# Designing a minibinder against a bacterial YceI-like protein

The site on this bacterial lipid/polyisoprenoid-binding YceI-like domain-containing protein posed a mixed chemical problem. An aromatic loop lay beside strands rich in both acidic and basic side chains, so a binder had to cover nonpolar surface without stranding charges.

Target sequence: MKKLFLLITVSILWSLTSLSQEKLNINIQKSTIKWIGEYTFYFGGHNGFINFKEGYFIKQNTVITGGEFIIDMNSITNTDIEEQKGKDGLVDHLKNEDFFDVKKYPLGKLVITKVEYVDKTNARLEANLTLKGITKPINFRAEFNYQEKELQTRFKIDRKRWNVNYESKFKDGAISDAIGFEVSIKL

Starting binder: EEILLIDSQIERLQEAVASGEAVATPDIEEDSFYWDPAEDQPRHRITLGGVTYRLRDRRLRRL

The predicted pose of the binder on its target:
Amino acid sequence: MKKLFLLITVSILWSLTSLSQEKLNINIQKSTIKWIGEYTFYFGGHNGFINFKEGYFIKQNTVITGGEFIIDMNSITNTDIEEQKGKDGLVDHLKNEDFFDVKKYPLGKLVITKVEYVDKTNARLEANLTLKGITKPINFRAEFNYQEKELQTRFKIDRKRWNVNYESKFKDGAISDAIGFEVSIKL
Amino acid sequence: EEILLIDSQIERLQEAVASGEAVATPDIEEDSFYWDPAEDQPRHRITLGGVTYRLRDRRLRRL
Repeated sequence: MKKLFLLITVSILWSLTSLSQEKLNINIQKSTIKWIGEYTFYFGGHNGFINFKEGYFIKQNTVITGGEFIIDMNSITNTDIEEQKGKDGLVDHLKNEDFFDVKKYPLGKLVITKVEYVDKTNARLEANLTLKGITKPINFRAEFNYQEKELQTRFKIDRKRWNVNYESKFKDGAISDAIGFEVSIKL
Repeated sequence: EEILLIDSQIERLQEAVASGEAVATPDIEEDSFYWDPAEDQPRHRITLGGVTYRLRDRRLRRL
């Protein structure tokens, strides 16, 4: 009886200490996603921003081990086109069925599946990215700034993996299948 | 062997991709952390006639 009680008590206490897990909600207004389009054969391309809708990191003990982020695909903007009609035209195309199809798929999602630290502030992240209802694994390097409560990363994707199949006309400089992202996430 | 392409060769390659004679795909590095379109040139794989090349900054290299 006493030995069984001791084993149960130790197991409960050990379980409580192993449940040090915390969700750290991101600051939507201070966090940014810059999208970067490019041409296949020439330097340049269009760029703009997308907003997070919500997101959080998972902290276990003293380190980040995961996270989940929801992306508002309706928030897409363009920054480099000066003429408003052209700017609006590009944004409308990015939202159309032949690109992100935002009416049907208003939300993107990224779920961190693994965090491999290189040192205190640098890690390789594995994640599942959902765009247009299609989930594919990606990986990228990230830098954590714990003093500034910020994660920074830059990576590219091949948009064709998510059936983002828009093909530009020959005269438009042959838009690359690559989309770059420059991301800053603040708490 | 790396070949520097002139404008007419770039245009012919672009036409080949538009027609489907060649296929261009992004050459994405797994662990790229820093990418700056103002300081770095796009990198692509071009497959033409069953041969794959790397295209970067007007330079074509058979892989």

The 63-residue binder began with its first helix against target Phe41 and Tyr42 and a long loop across the target's strands. All structures and binding effects came from a computational model's assessment of the interface, and none was measured. Each trial mutated the baseline, the best binder up to that point.

## Trial 1

Changing glutamine 14 to aspartate, aspartate 31 to histidine and histidine 44 to aspartate had a negative predicted effect. Helical Gln14 had touched target Phe41 and hydrogen-bonded to Tyr42, while His44, on the second strand, had bonded to target Thr40 and Ser176. Asp31 had been peripheral. The variant could not be placed reliably, though short aspartates plausibly failed to reach those partners.

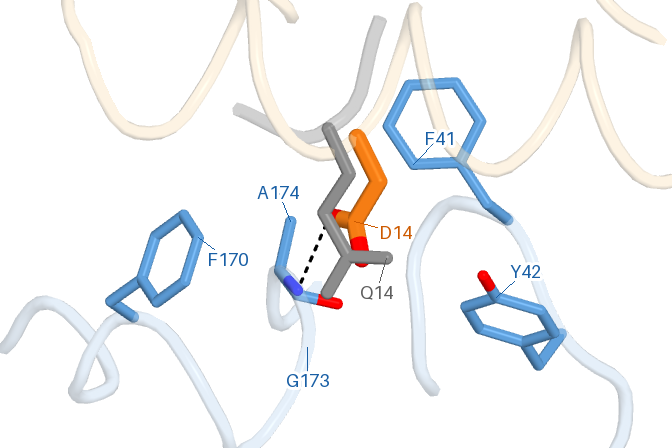
Glutamine 14 to aspartate near target Phe41 and Tyr42, with the old side chain gray, the new one orange and target residues blue. Only one of the repeated predictions is pictured each time, with dashes for its possible hydrogen bonds; only those that persist from model to model count as bonds in the text.

## Trial 2

Aspartate 36 to glutamate left predicted binding about the same, and the baseline stood. Either acid only grazed target Arg154 from the loop, so the extra length apparently offered little, although neighbouring Trp35 shifted its contacts.

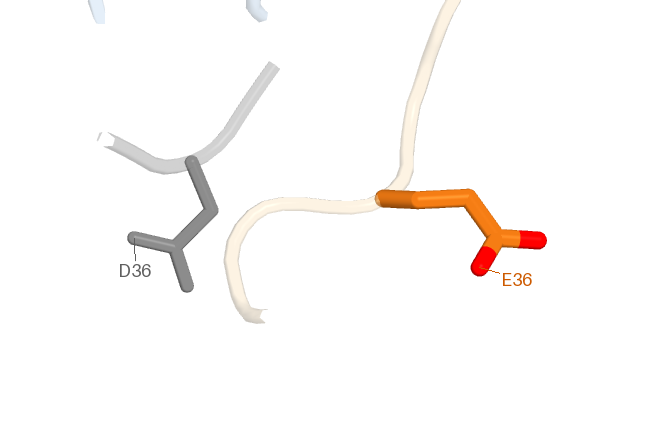
Aspartate 36 to glutamate, with the old binder overlaid on the new model and no target residue near enough to draw.

## Trial 3

With alanine 18 to glycine and glutamate 30 to leucine, the binder was predicted to bind more weakly. Loop residue Glu30 had formed a salt bridge with target Arg124 and a hydrogen bond with Asn139, which a leucine side chain cannot do. Ala18 had no steady contact, but glycine may have loosened its helix. No dependable complex emerged to separate these explanations.

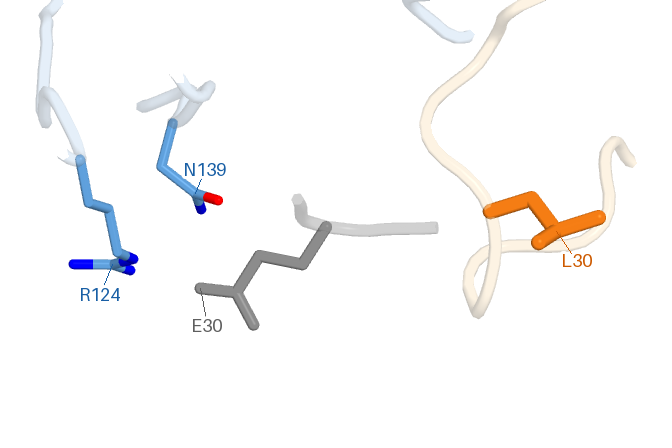
Glutamate 30 to leucine, overlaid on the earlier complex beside target Arg124 and Asn139.

## Trial 4

Tyrosine 34 to aspartate with proline 42 to threonine was predicted to bind far more tightly, and became the baseline. In the loop, Pro42 had rested against target Glu38 and Phe43. Thr42 hydrogen-bonded to Glu38 and Lys156, added a backbone bond to Glu38 and touched Ala178. Threonine has a hydroxyl and a backbone NH that proline lacks, which probably suited this charged patch.

Tyr34 had only brushed the target and Asp34 made no steady contact, but binder Asp31 gained a salt bridge with target Arg141. Neither mutation was tested alone.

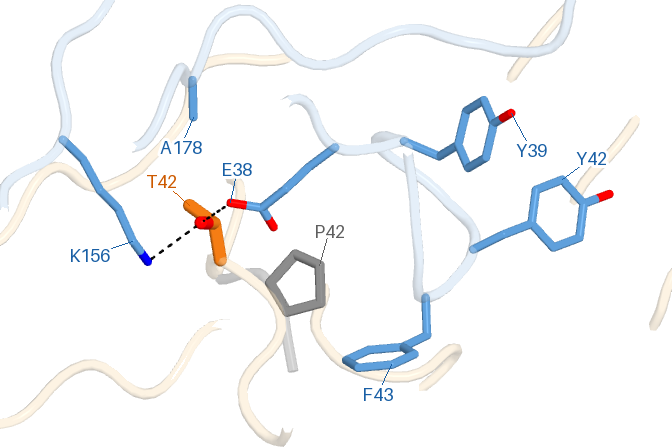
Proline 42 to threonine among target Glu38, Phe43, Lys156 and Ala178.

## Trial 5

The combination of serine 32 to aspartate, histidine 44 to threonine and leucine 55 to isoleucine was far inferior by the score. Asp32 lost the serine's hydrogen bond to the backbone of target Arg154. Thr44 bonded to the target's Thr40 backbone but no longer to Ser176, and Ile55, on the third strand, kept target Phe41 but left Thr40. Binder Asp31 also lost its salt bridge and Thr42 its backbone bond, suggesting a wider disturbance of the loop.

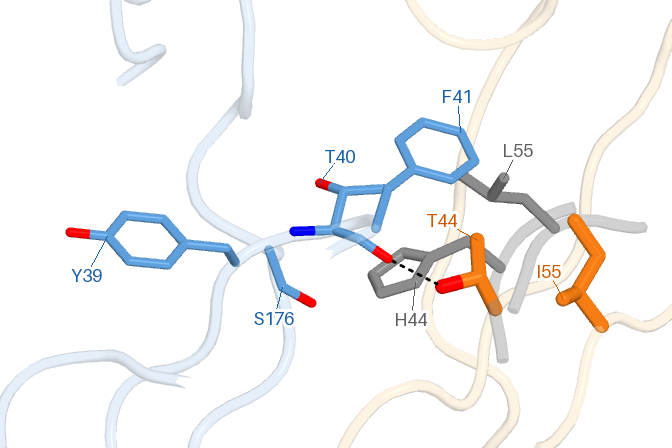
Histidine 44 to threonine and leucine 55 to isoleucine near target Thr40, Phe41 and Ser176.

## Trial 6

Pairing serine 32 to aspartate with leucine 55 to glutamine also had a large negative predicted effect. Gln55 stayed against target Phe41 and bonded to the Thr40 backbone. Asp32 again lost the bond to target Arg154, and the bridge from Asp31 to target Arg141 vanished again. The shared mutation was a suspect on this baseline, but was not isolated.

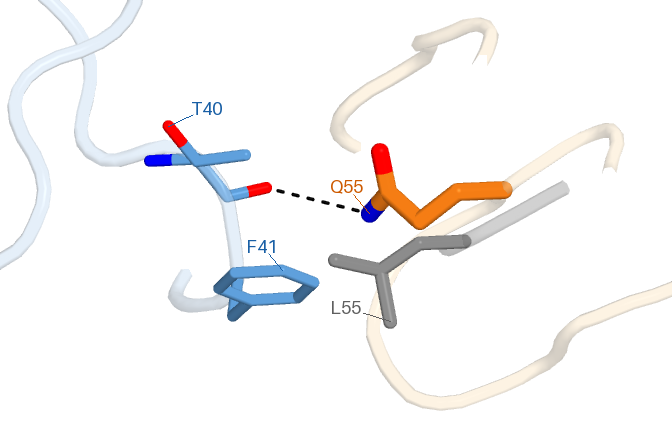
Leucine 55 to glutamine beside target Thr40 and Phe41.

## Trial 7

Isoleucine 28 to threonine plus proline 37 to lysine was expected to hurt greatly. These loop residues had made nonpolar contacts, Ile28 along target Lys156, Ile157 and Asp158, and Pro37 with target Ile36. The new arrangement was too uncertain to read. Threonine may have covered less surface, or lysine may have added flexibility and positive charge near basic target residues.

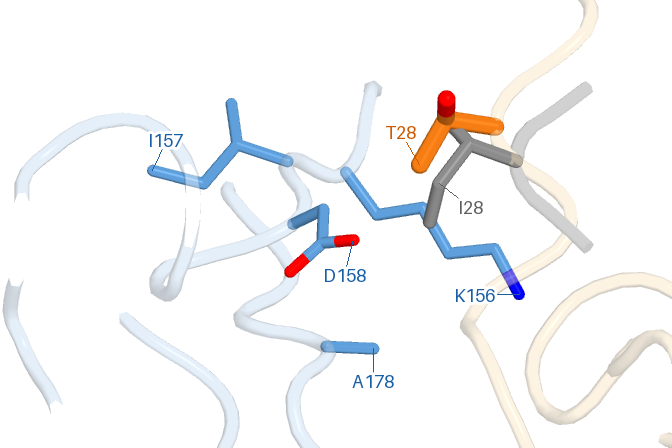
Isoleucine 28 to threonine beside target Lys156, Ile157 and Asp158.

## Trial 8

Tryptophan 35 to glutamine made little predicted difference and was not kept. Trp35 had lain against target Ile36, Arg154, Lys156 and Gly180, with a backbone bond to Arg154, whereas Gln35 merely skimmed Arg154 and Lys156. Binder Pro37 picked up contacts with those basic residues, perhaps compensating. An extensive contact was thus not necessarily an essential one.

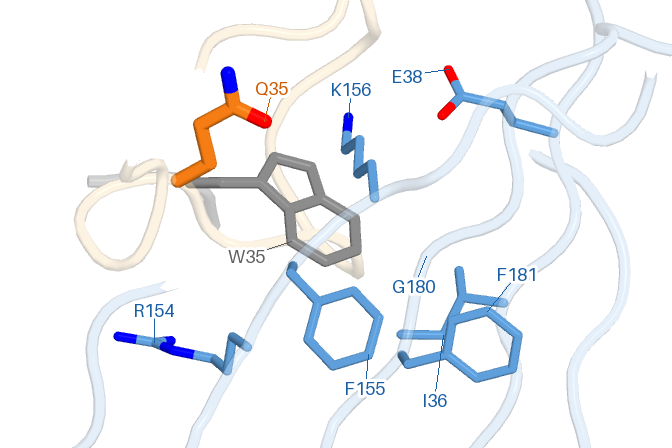
Tryptophan 35 to glutamine near target Ile36, Arg154, Lys156 and Gly180.

## Trial 9

The score was essentially level after alanine 24 to lysine, serine 32 to tyrosine and glutamate 39 to aspartate, so the baseline remained. On the first strand, Lys24 replaced a marginal contact with salt bridges to target Glu167 and Asp177, but also approached Arg159 and Lys160. Attraction and repulsion may have cancelled. Tyr32 traded the serine's hydrogen bond for contact with target Lys156, and Asp39 lost a faint contact with target Phe43.

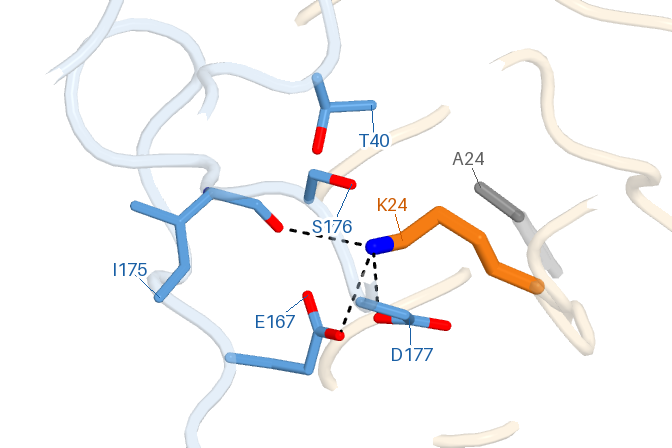
Alanine 24 to lysine near target Glu167, Ile175 and Asp177.

## Trial 10

Alanine 38 to glycine together with threonine 42 to tyrosine was predicted to bind much more weakly, and yielded no trustworthy complex. Ala38 had hardly reached target Phe43, whereas Thr42 had bonded to target Glu38 and Lys156. A bulky ring probably could not reproduce that close polar fit, although glycine may also have slackened the loop.

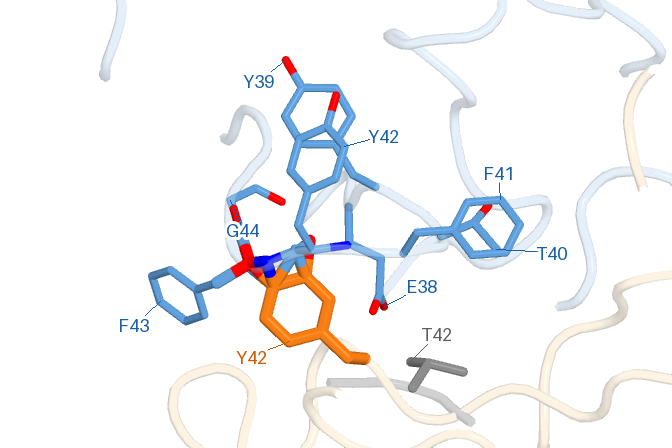
Threonine 42 to tyrosine beside the target stretch from Glu38 to Gly44.

## Trial 11

Isoleucine 10 to leucine was neutral by the score and was set aside. Both helical side chains lay against target Phe41 and Tyr42, suggesting that these rings accepted either branching pattern.

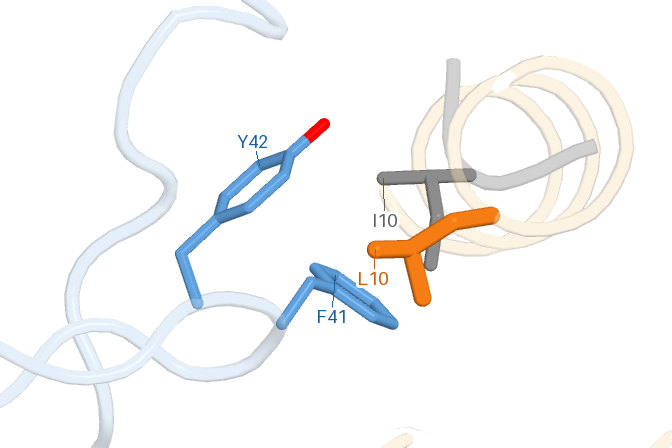
Isoleucine 10 to leucine against target Phe41 and Tyr42.

## Trial 12

Glutamine 14 to glutamate, phenylalanine 33 to leucine and leucine 55 to isoleucine together had a positive predicted effect and formed the new baseline. Glu14 kept target Phe41, touched Gly173 and exchanged the hydrogen bond to Tyr42 for one to the Ala174 backbone. Its carboxylate may have suited a backbone NH there.

Leu33 retained the loop's contacts with target Arg141, Glu143 and Thr153 and added a backbone bond to Arg154. Ile55 kept target Phe41 but left Thr40, while binder Gln41 and His44 gained bonds to the target's backbone. This trial alone could not divide the credit.

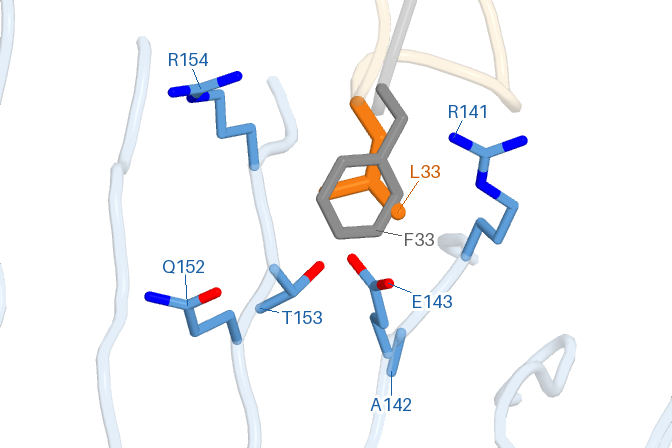
Phenylalanine 33 to leucine near target Arg141, Glu143, Thr153 and Arg154.

## Trial 13

Isoleucine 10 to valine with serine 32 to aspartate was expected neither to help nor to hurt, and was not adopted. The smaller Val10 still reached target Phe41 and Tyr42. Asp32 again had no steady contact, but in this baseline Ser32 had only grazed target Arg154. With Leu33 bonding to that residue, there may have been less to lose than in trials 5 and 6.

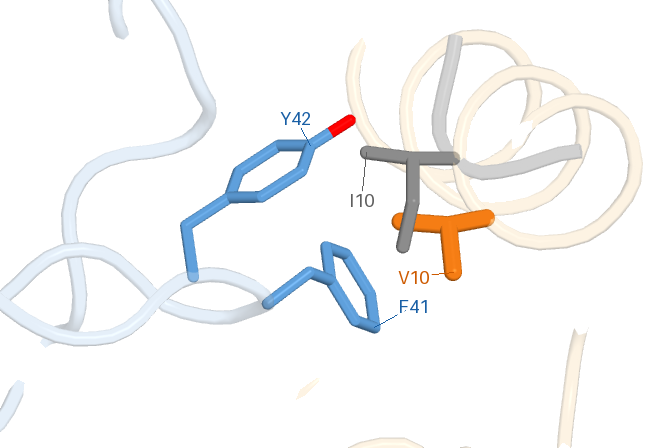
Isoleucine 10 to valine against target Phe41 and Tyr42.

## Trial 14

A variant carrying tryptophan 35 to tyrosine, proline 37 to isoleucine and arginine 58 to glycine was inferior by the score. Tyr35 held on to target Arg154 alone, while Ile37 took over much of the tryptophan's surface. Gly58 lost the arginine's backbone bond to target Phe41, and binder Gln41 and His44 lost bonds nearby. Since removing Trp35 had been tolerated earlier, these backbone losses or the missing proline's rigidity seemed likelier causes.

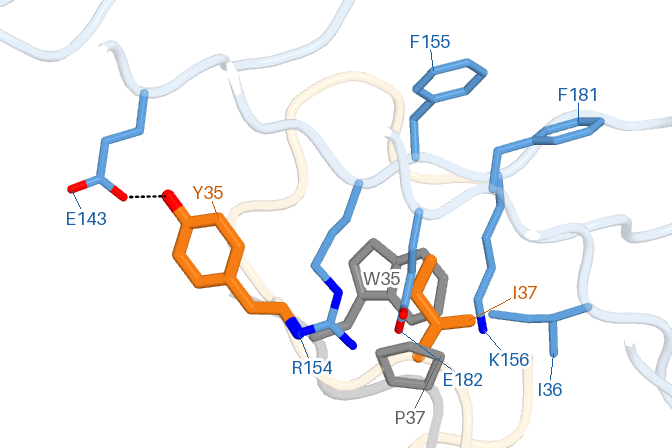
Tryptophan 35 to tyrosine and proline 37 to isoleucine near target Ile36, Arg154 and Lys156, with the old binder overlaid on the new model.

## Trial 15

Leucine 13 to aspartate, glutamate 14 to isoleucine and glutamate 39 to isoleucine were together expected to hurt. Asp13 put a charge against target Phe41, where leucine had been a natural partner. Ile14 touched target Phe41 and Lys171 but lost the bond to Ala174, and Ile39 stayed peripheral. Binder Ile10 also lost both aromatic partners, so the helix had probably become less well seated.

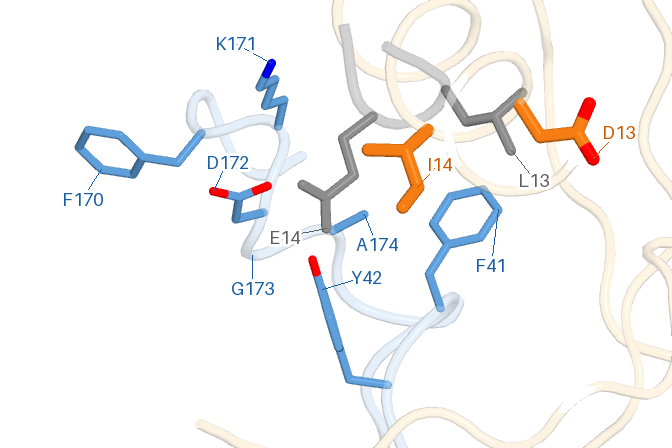
Leucine 13 to aspartate and glutamate 14 to isoleucine near target Phe41, Lys171 and Ala174.

## Trial 16

Reverting leucine 33 to phenylalanine was predicted to tighten binding, and was kept. Phe33 preserved the backbone bond to target Arg154 and the contacts with Arg141, Glu143 and Thr153. Binder Glu14 gained contact with target Tyr42, while Gln41 lost several contacts. These shifts did not clearly explain the gain, but a flat ring may have fitted better against the arginine. The result also implied that trial 12's improvement came from Glu14, Ile55 or both.

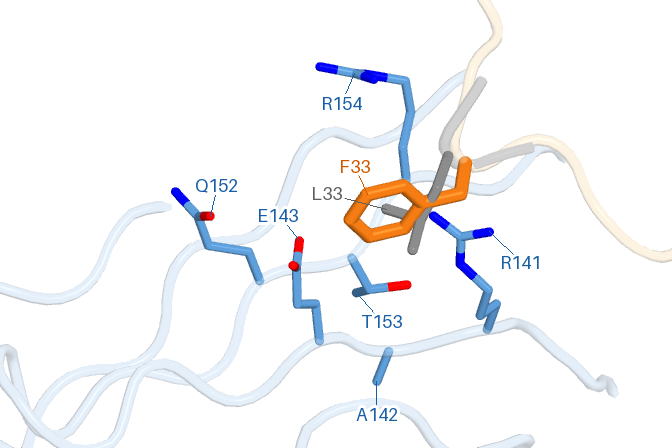
Leucine 33 to phenylalanine near target Arg141, Glu143, Thr153 and Arg154.

## What the predictions favor

The best design came from trial 16. It was far superior to the start by the score and had a confidently modelled interface. It carried Glu14, Asp34, Thr42 and Ile55, with Asp34 now forming a salt bridge to target Arg141.

Final binder: EEILLIDSQIERLEEAVASGEAVATPDIEEDSFDWDPAEDQTRHRITLGGVTYRIRDRRLRRL

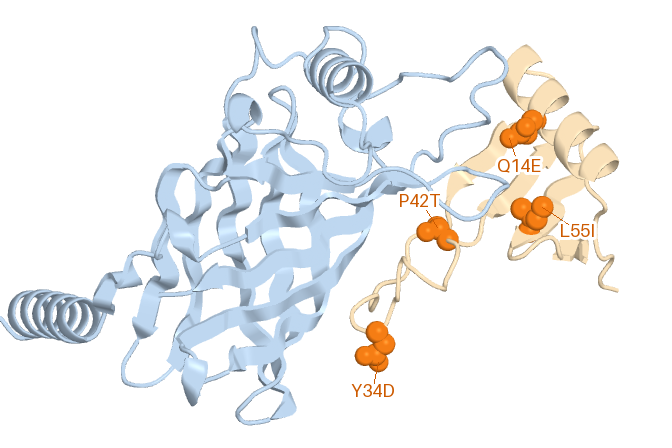
The final complex, with the target pale blue, the binder pale orange and side chains that differ from the start as orange spheres.

The predictions favored nonpolar cover for target Phe41 and Tyr42, supplied by binder positions 10, 13, 17, 46 and 55, with position 10 accepting isoleucine, leucine or valine. Beside this cluster, the best design had a long polar side chain at 14, a small hydroxyl-bearing one at 42 for target Glu38 and Lys156, and histidine at 44 for Ser176.

Along the target's strands, the model favored nonpolar Ile28, acids at 30, 31 and 34 facing target Arg124 and Arg141, and phenylalanine over leucine at 33, the clearest isolated preference. Binder positions 35 and 36 tolerated glutamine and glutamate, respectively.

The changes to avoid were inferred from combined mutations and were therefore less certain. Predicted binding fell in variants that put aspartate against the aromatic loop, placed a bulky ring at 42, removed the acid at 30, made 28 polar, or replaced Pro37 or His44.